The starting design is a nanobody that, as modelled, lies across the strands of a reverse transcriptase RNase H-like domain-containing protein from lamiids.

Target: MKPPVLVAPVPGRPLILYVAAQERSIGILFAQKNDEGKENALYYLSRTMMPNELKYSPIEKLCLALIFSIQKLKHYFQSHSIHLVSKANPLKYVMEKPVL

Starting design: EVQLVESGGGLVQPGGSLRLSCAASDYTSSIYPMGWYRQAPGKGREFVAAILRAGNTFYADSVKGRFTISRDNSKNTVYLQMNSLRAEDTAVYYCAAGEKDGGGFKYWGQGTQVTVSS

Co-folded model of the target and the binder:
Amino acid sequence: MKPPVLVAPVPGRPLILYVAAQERSIGILFAQKNDEGKENALYYLSRTMMPNELKYSPIEKLCLALIFSIQKLKHYFQSHSIHLVSKANPLKYVMEKPVL
Amino acid sequence: EVQLVESGGGLVQPGGSLRLSCAASDYTSSIYPMGWYRQAPGKGREFVAAILRAGNTFYADSVKGRFTISRDNSKNTVYLQMNSLRAEDTAVYYCAAGEKDGGGFKYWGQGTQVTVSS
């Protein structure tokens, strides 16, 4: 059987956003549960960090990954509820700091 | 074009372990995002794990803590170490690859069967 093409997100169903950061890179993966409750990955993004970003703390690097996803995939954030999955909570960190 | 060949599937008892391999051909010194999906008979395809070009790893909740994805860049090979296997892990496991910096997984292997039964 031919593998399916990229699956569009189902409207009205939440998206699951995974974020991860390594020493020199950030990555994200969007998934959505199918009708059976199983996760299906829809889209990924990654990039290496710029020199000035390498000095960020681990939580700051996770915030960078979250911001990167918002900038690149704004449509998903505007059209779906997003459930964030991360080792630490970058949303709490960003909400507690006055500067973004 | 990328061609993917999975190996390492088989029959195993509950609680056992298997290690799947996926070799990517036609990759020339490039490191691409790769992942594993699985599909049980009559079910939809399910995401299992992914490793992105720069080494970021992601796991579905159903396998987190039991499965580990890794990559040997010198061989253009990705591995899935599956521990503490359960009957619900029975499926055909597909290796997948995508474009370097982002997108969906476009390239798929033919699959390797994993069967967990006593």

Residues are numbered sequentially along each chain, not by an antibody scheme. All structures and effects on binding come from computational prediction, and none has been measured.

The binder's CDR3 pairs backbone to backbone with the target strand carrying Tyr44 and Ser46, while its Pro33, Leu52 and Phe105 gather around the Tyr44 side chain. Phe58 of CDR2 covers target residues 18–20 and 27–29. From the framework, Phe47 rests on target Leu29, Asn40 and Ala41.

## Step 1: CDR1

Pro33Asn lowers predicted affinity sharply. The binder's proline lies against target Tyr44, whereas the asparagine variant cannot be placed with confidence. A flexible, polar residue is probably a poor substitute for a rigid, nonpolar ring beside an aromatic side chain.

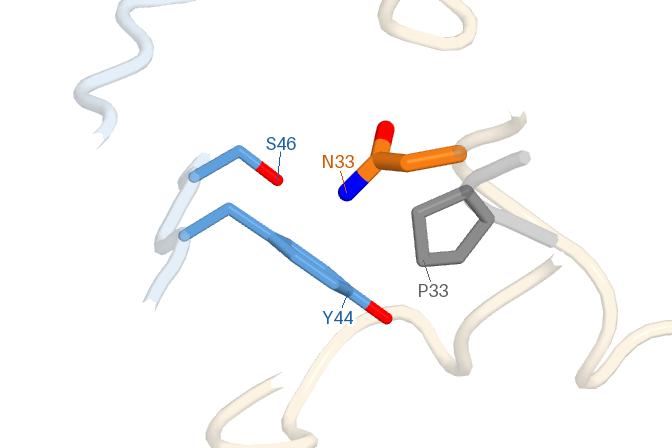
Pro33Asn near target Tyr44 and Ser46, with the old side chain gray, the new one orange and target residues blue. The close-ups each come from a single predicted structure, whose polar contacts are dashed; the description keeps to bonds found in a majority of the models.

## Step 2: Two CDR2 positions

With Leu52Ile/Phe58Arg, predicted affinity falls steeply. No reliable pose remains. Leu52 normally touches target Gly27, Tyr44 and Ser46, and Phe58 covers a largely nonpolar patch. Burying a charge there could be costly, but the pair does not separate the two effects.

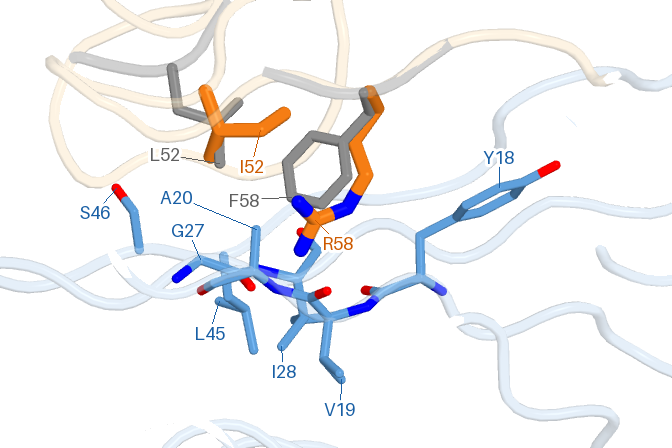
Phe58Arg and Leu52Ile laid onto the earlier pose, near target Tyr18, Ala20, Gly27 and Ser46.

## Step 3: CDR2 and CDR3

Leu52Val/Phe105Tyr also brings a large fall in predicted affinity. Both original side chains contact target Tyr44, and the variant's placement is uncertain. Valine shortens one and tyrosine adds a hydroxyl to the other, so either could disturb the fit.

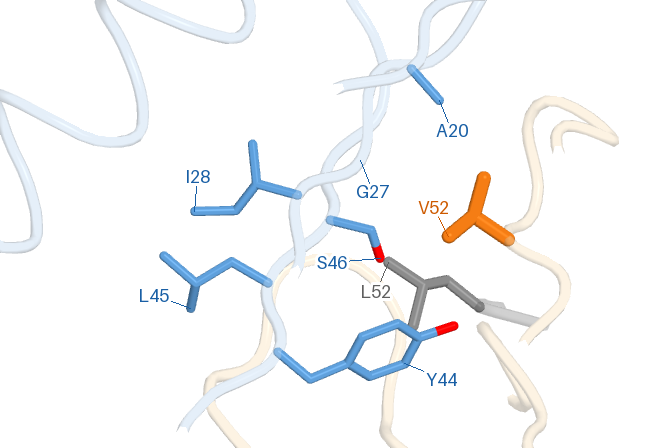
Leu52Val near target Gly27, Tyr44 and Ser46.

## Step 4: Within CDR3

Predicted affinity rises greatly with Lys100Arg/Gly104Pro. Binder residue 100 only grazes target Ser46, before and after. Gly104 merely brushes the target, but Pro104 sits against its Leu6 and Tyr43. Added nonpolar contact and a stiffer loop make proline the likelier cause, though it is not tested alone. Both edits are carried forward.

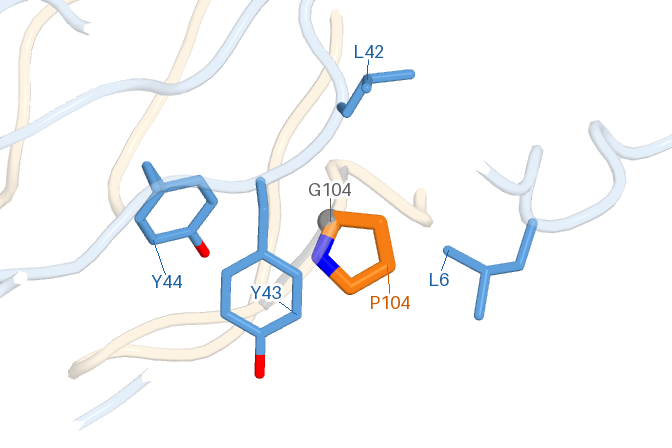
Gly104Pro beside target Leu6, Leu42, Tyr43 and Tyr44.

## Step 5: Position 54

Ala54Thr raises predicted affinity. In the best design so far, the binder's alanine makes only glancing contact with target Gln22 and Ser25. Threonine fits against target Ser25, Ser46 and Arg47, with a backbone hydrogen bond to Ser25. A larger, partly polar side chain seems to suit this polar site, and the edit is kept.

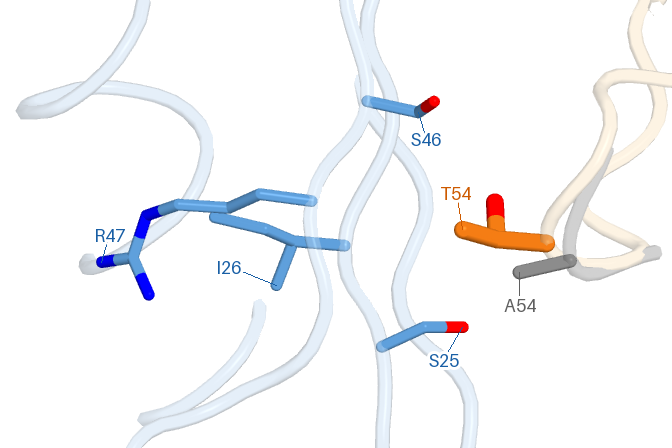
Ala54Thr among target Ser25, Ile26, Ser46 and Arg47.

## Step 6: Serine at 54

Predicted affinity falls with Thr54Ser. Serine retains a hydroxyl but lacks the methyl group, and both the close packing and the hydrogen bond to target Ser25 disappear. Polarity alone appears insufficient, and Thr54 stays.

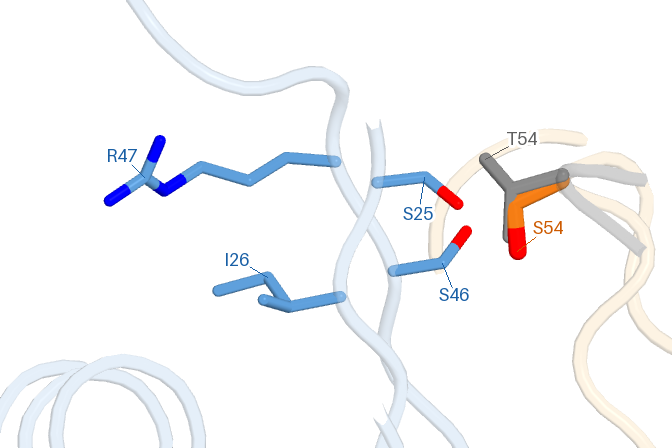
Thr54Ser among target Ser25, Ile26, Ser46 and Arg47.

## Step 7: Positions 56 and 98

Asn56Ser/Gly98Asp causes a large drop in predicted affinity. The binder's Asn56 hydrogen-bonds to target Ser25 and lies against Ala20, Gln22 and Gly27, while the shorter serine hardly reaches the surface. Asp98 gains a hydrogen bond to target Tyr44, but CDR3 rearranges its bonding and loses the backbone pairing of Asp101 with target Ser46. Either disruption could be responsible.

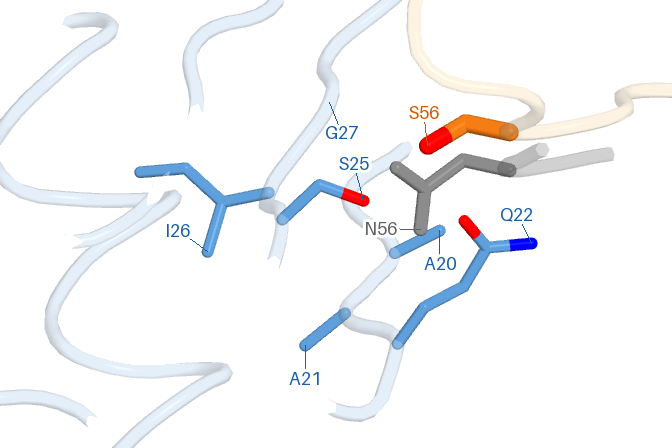
Asn56Ser near target Ala20, Gln22, Ser25 and Gly27.

## Step 8: Glutamine at 54

Thr54Gln leaves predicted affinity about level. Glutamine still packs against target Ser25 and Arg47, and trades the backbone bond to Ser25 for a hydrogen bond to Ser46. The site seems to accept different polar side chains large enough to fill it. Thr54 is retained.

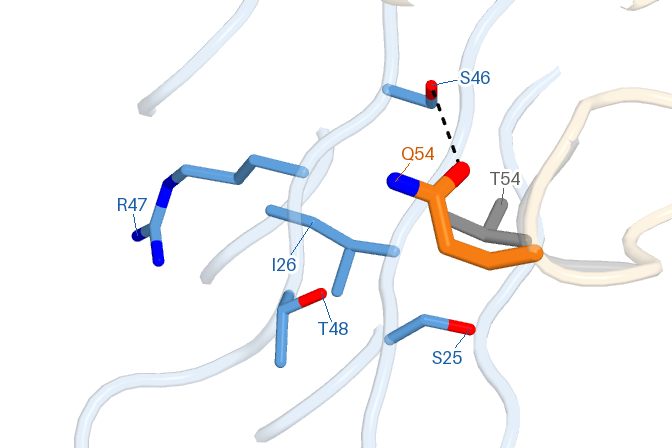
Thr54Gln beside target Ser25, Ser46 and Arg47.

## Step 9: Positions 56 and 105

Under Asn56Glu/Phe105Ile, predicted affinity falls far. Glu56 keeps the bond to target Ser25 and adds one to the Ile26 backbone, and Ile105 still meets target Tyr44. However, the binder's Phe47, Gly55 and Phe58 lose contacts with target Asn40, Gln22 and Gly27, respectively. The new charge or the missing aromatic ring may outweigh the extra bond.

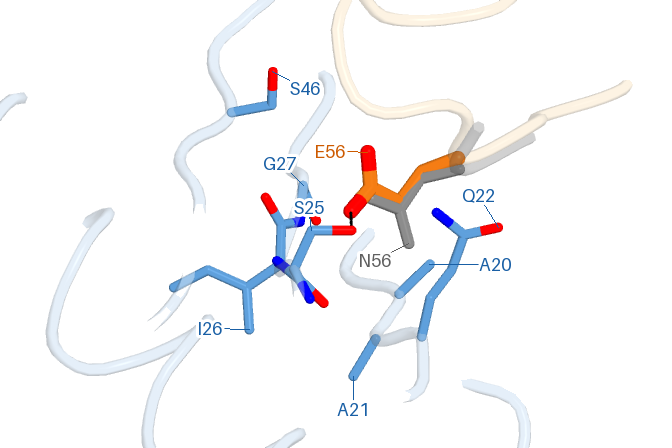
Asn56Glu near target Gln22, Ser25, Ile26 and Gly27.

## Step 10: The prolines

Pro33Asn/Pro104Gly sends predicted affinity sharply down. It removes the rings that touch target Tyr44 and Tyr43, and no dependable pose emerges. Since Pro33Asn alone was similarly damaging, this says little about Pro104.

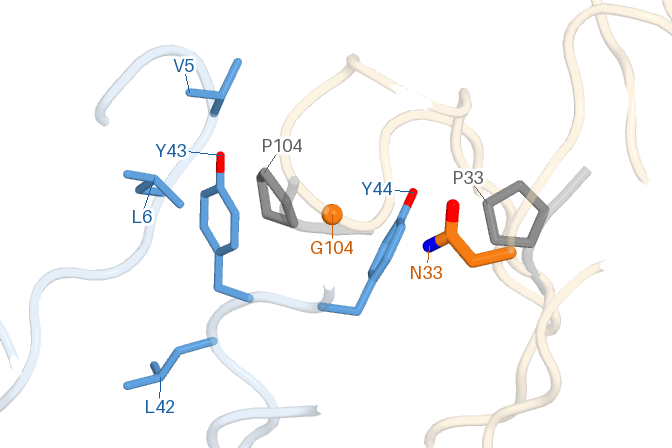
Pro104Gly and Pro33Asn laid onto the earlier pose, near target Leu6, Tyr43 and Tyr44.

## Step 11: Positions 50 and 101

A large fall in predicted affinity follows Ala50Asp/Asp101Gly. The binder adopts a different pose, in which Asp50 forms a salt bridge with target Arg13 and the Gly101 backbone bonds to target Asp35. Previously, Ala50 sat near target Leu29 and Asp101 paired with target Ser46. A charge beside leucine or a looser CDR3 could disfavor that arrangement.

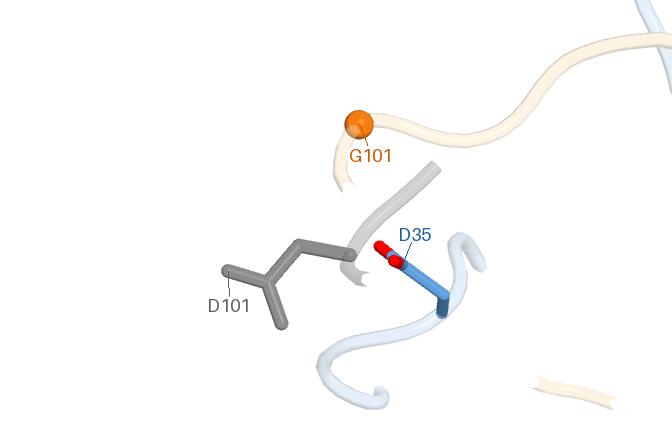
Asp101Gly near target Asp35, with the old binder laid onto the new pose.

## Step 12: Two tyrosines

Gly55Tyr/Phe58Tyr reduces predicted affinity greatly. Binder residue 55 loses its backbone bond to target Gln22, and neighboring Asn56 loosens from target Gln22 and Gly27. Tyr58 bonds to the backbone of target Gly27 and Ile28 but no longer packs against Val19 or Gly27. The added bulk may distort how CDR2 sits.

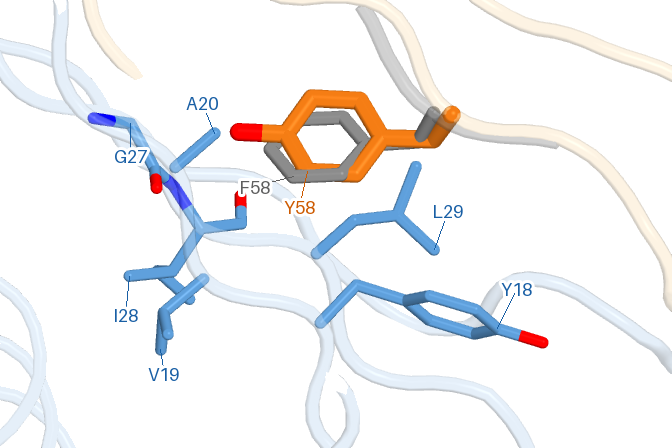
Phe58Tyr over target residues Tyr18 to Ala20 and Gly27 to Leu29.

## Step 13: Positions 33 and 58

Predicted affinity drops steeply with Pro33Thr/Phe58Glu. The pose is too uncertain to read. One edit removes the ring beside target Tyr44, the other puts a charge where the binder covers a nonpolar patch, and both plausibly contribute.

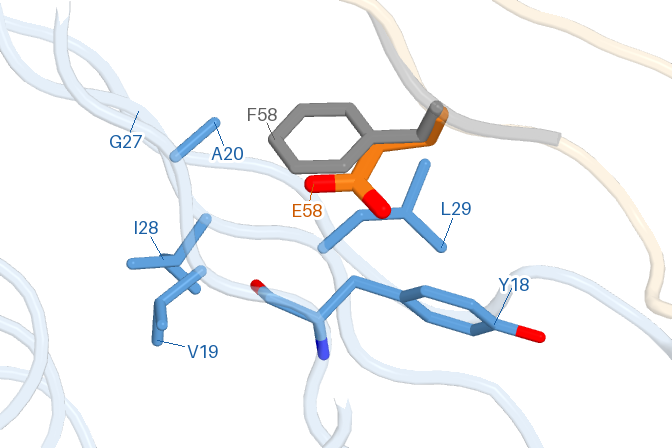
Phe58Glu laid onto the earlier pose, over target Tyr18, Ala20, Gly27 and Leu29.

## Step 14: Position 52

Leu52Ile on its own produces a large fall in predicted affinity. Isoleucine keeps leucine's contacts with target Tyr44 and Ser46 and adds Gly27, while the binder's Asn56 loses target Gly27 and its Phe58 loses target Val19. Branching nearer the backbone may nudge these neighbors aside, though such small shifts do not fully explain the size of the effect.

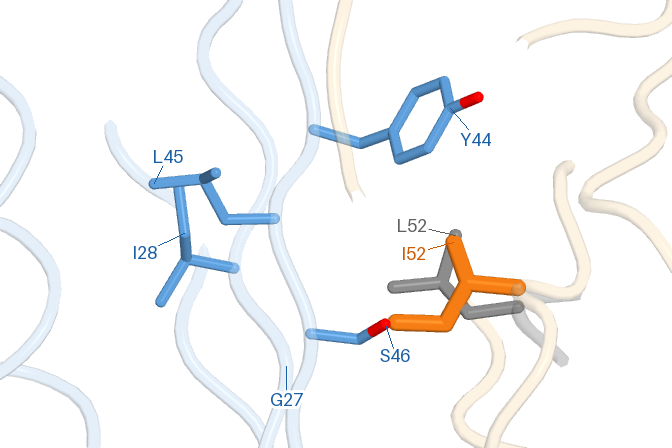
Leu52Ile between target Gly27, Tyr44 and Ser46.

## Step 15: Positions 55 and 105

With Gly55Ala/Phe105Tyr, predicted affinity is much lower. Ala55 preserves the backbone bond to target Gln22, and Tyr105 still lies against target Tyr44. In the framework, Tyr37 exchanges a hydrogen bond to the target's Ala41 backbone for simple packing. These contacts leave the fall largely unexplained.

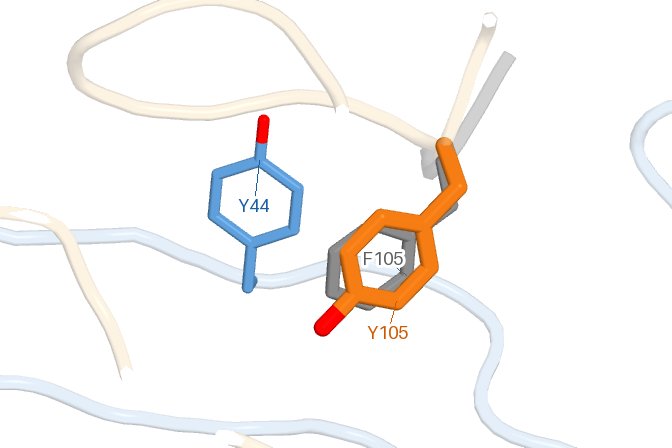
Phe105Tyr beside target Tyr44.

## Step 16: Position 58

Phe58Tyr alone lowers predicted affinity. Tyrosine again bonds to the backbone of target Gly27 and Ile28 at the expense of packing on Val19 and Gly27, and the binder's Asp61 comes close to the like-charged target Glu39. The hydroxyl apparently does not repay the lost fit. The steeper fall in step 12 suggests that Tyr55 carries its own cost.

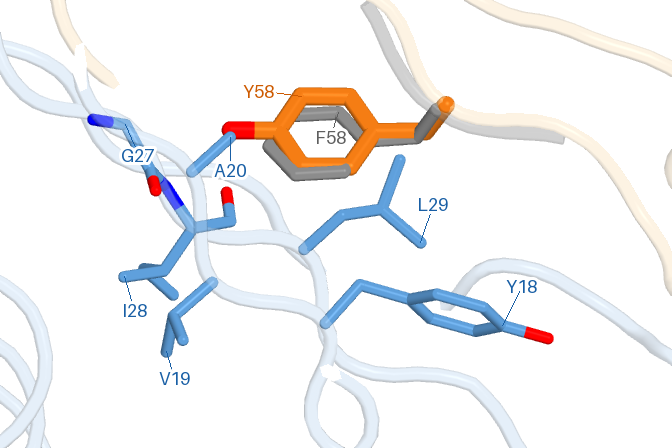
Phe58Tyr against target Tyr18, Ala20, Gly27, Ile28 and Leu29.

## Step 17: Positions 50 and 55

Predicted affinity declines with Ala50Thr/Gly55Leu. Like alanine, Thr50 scarcely reaches target Leu29, and Leu55 keeps the backbone bond to target Gln22. The contacts offer no clear cause, although the loop may prefer glycine's backbone freedom.

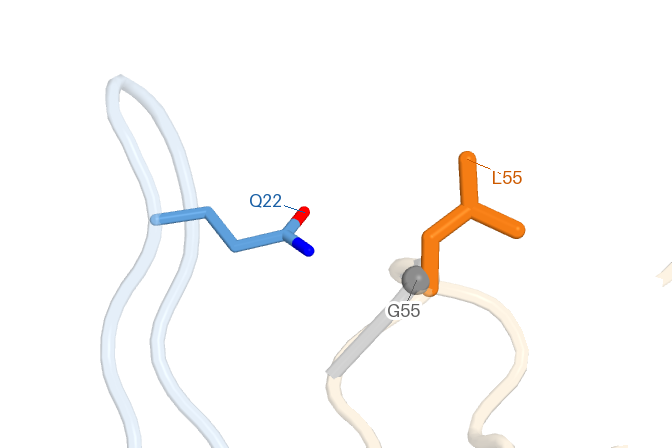
Gly55Leu beside target Gln22.

## The design and its target

The best design overall comes from step 5 and carries Ala54Thr/Lys100Arg/Gly104Pro. Its modelled interface is confident, and its predicted affinity is far above that of the start.

Final design: EVQLVESGGGLVQPGGSLRLSCAASDYTSSIYPMGWYRQAPGKGREFVAAILRTGNTFYADSVKGRFTISRDNSKNTVYLQMNSLRAEDTAVYYCAAGERDGGPFKYWGQGTQVTVSS

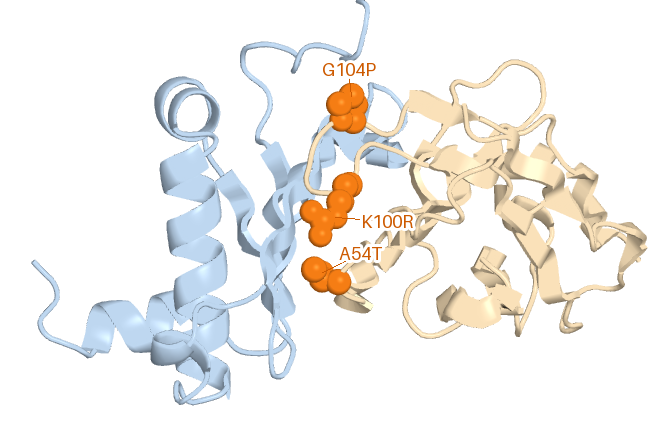
The final complex, with the target pale blue, the binder pale orange and side chains that differ from the start as orange spheres.

The predictions favor a binder that pairs its CDR3 backbone with target Tyr44 and Ser46 and surrounds Tyr44 with nonpolar side chains: Pro33, Leu52 and, on less direct evidence, Phe105. They favor phenylalanine at 58 over the patch around target Ala20 and Ile28, and threonine or glutamine at 54, large enough to meet target Ser25 and Arg47. Pro104 against target Tyr43, introduced with Arg100, is also favored. Framework Phe47 supports the interface but is untested, while Gly55 and Asn56 appear worth keeping, although neither is edited alone.

The predictions disfavor asparagine at 33, isoleucine at 52, alanine or serine at 54, and tyrosine at 58. Paired edits also caution against charges at 50, 56, 58 and 98. On this surface, an extra hydrogen bond is not expected to help if it disturbs the close packing around it.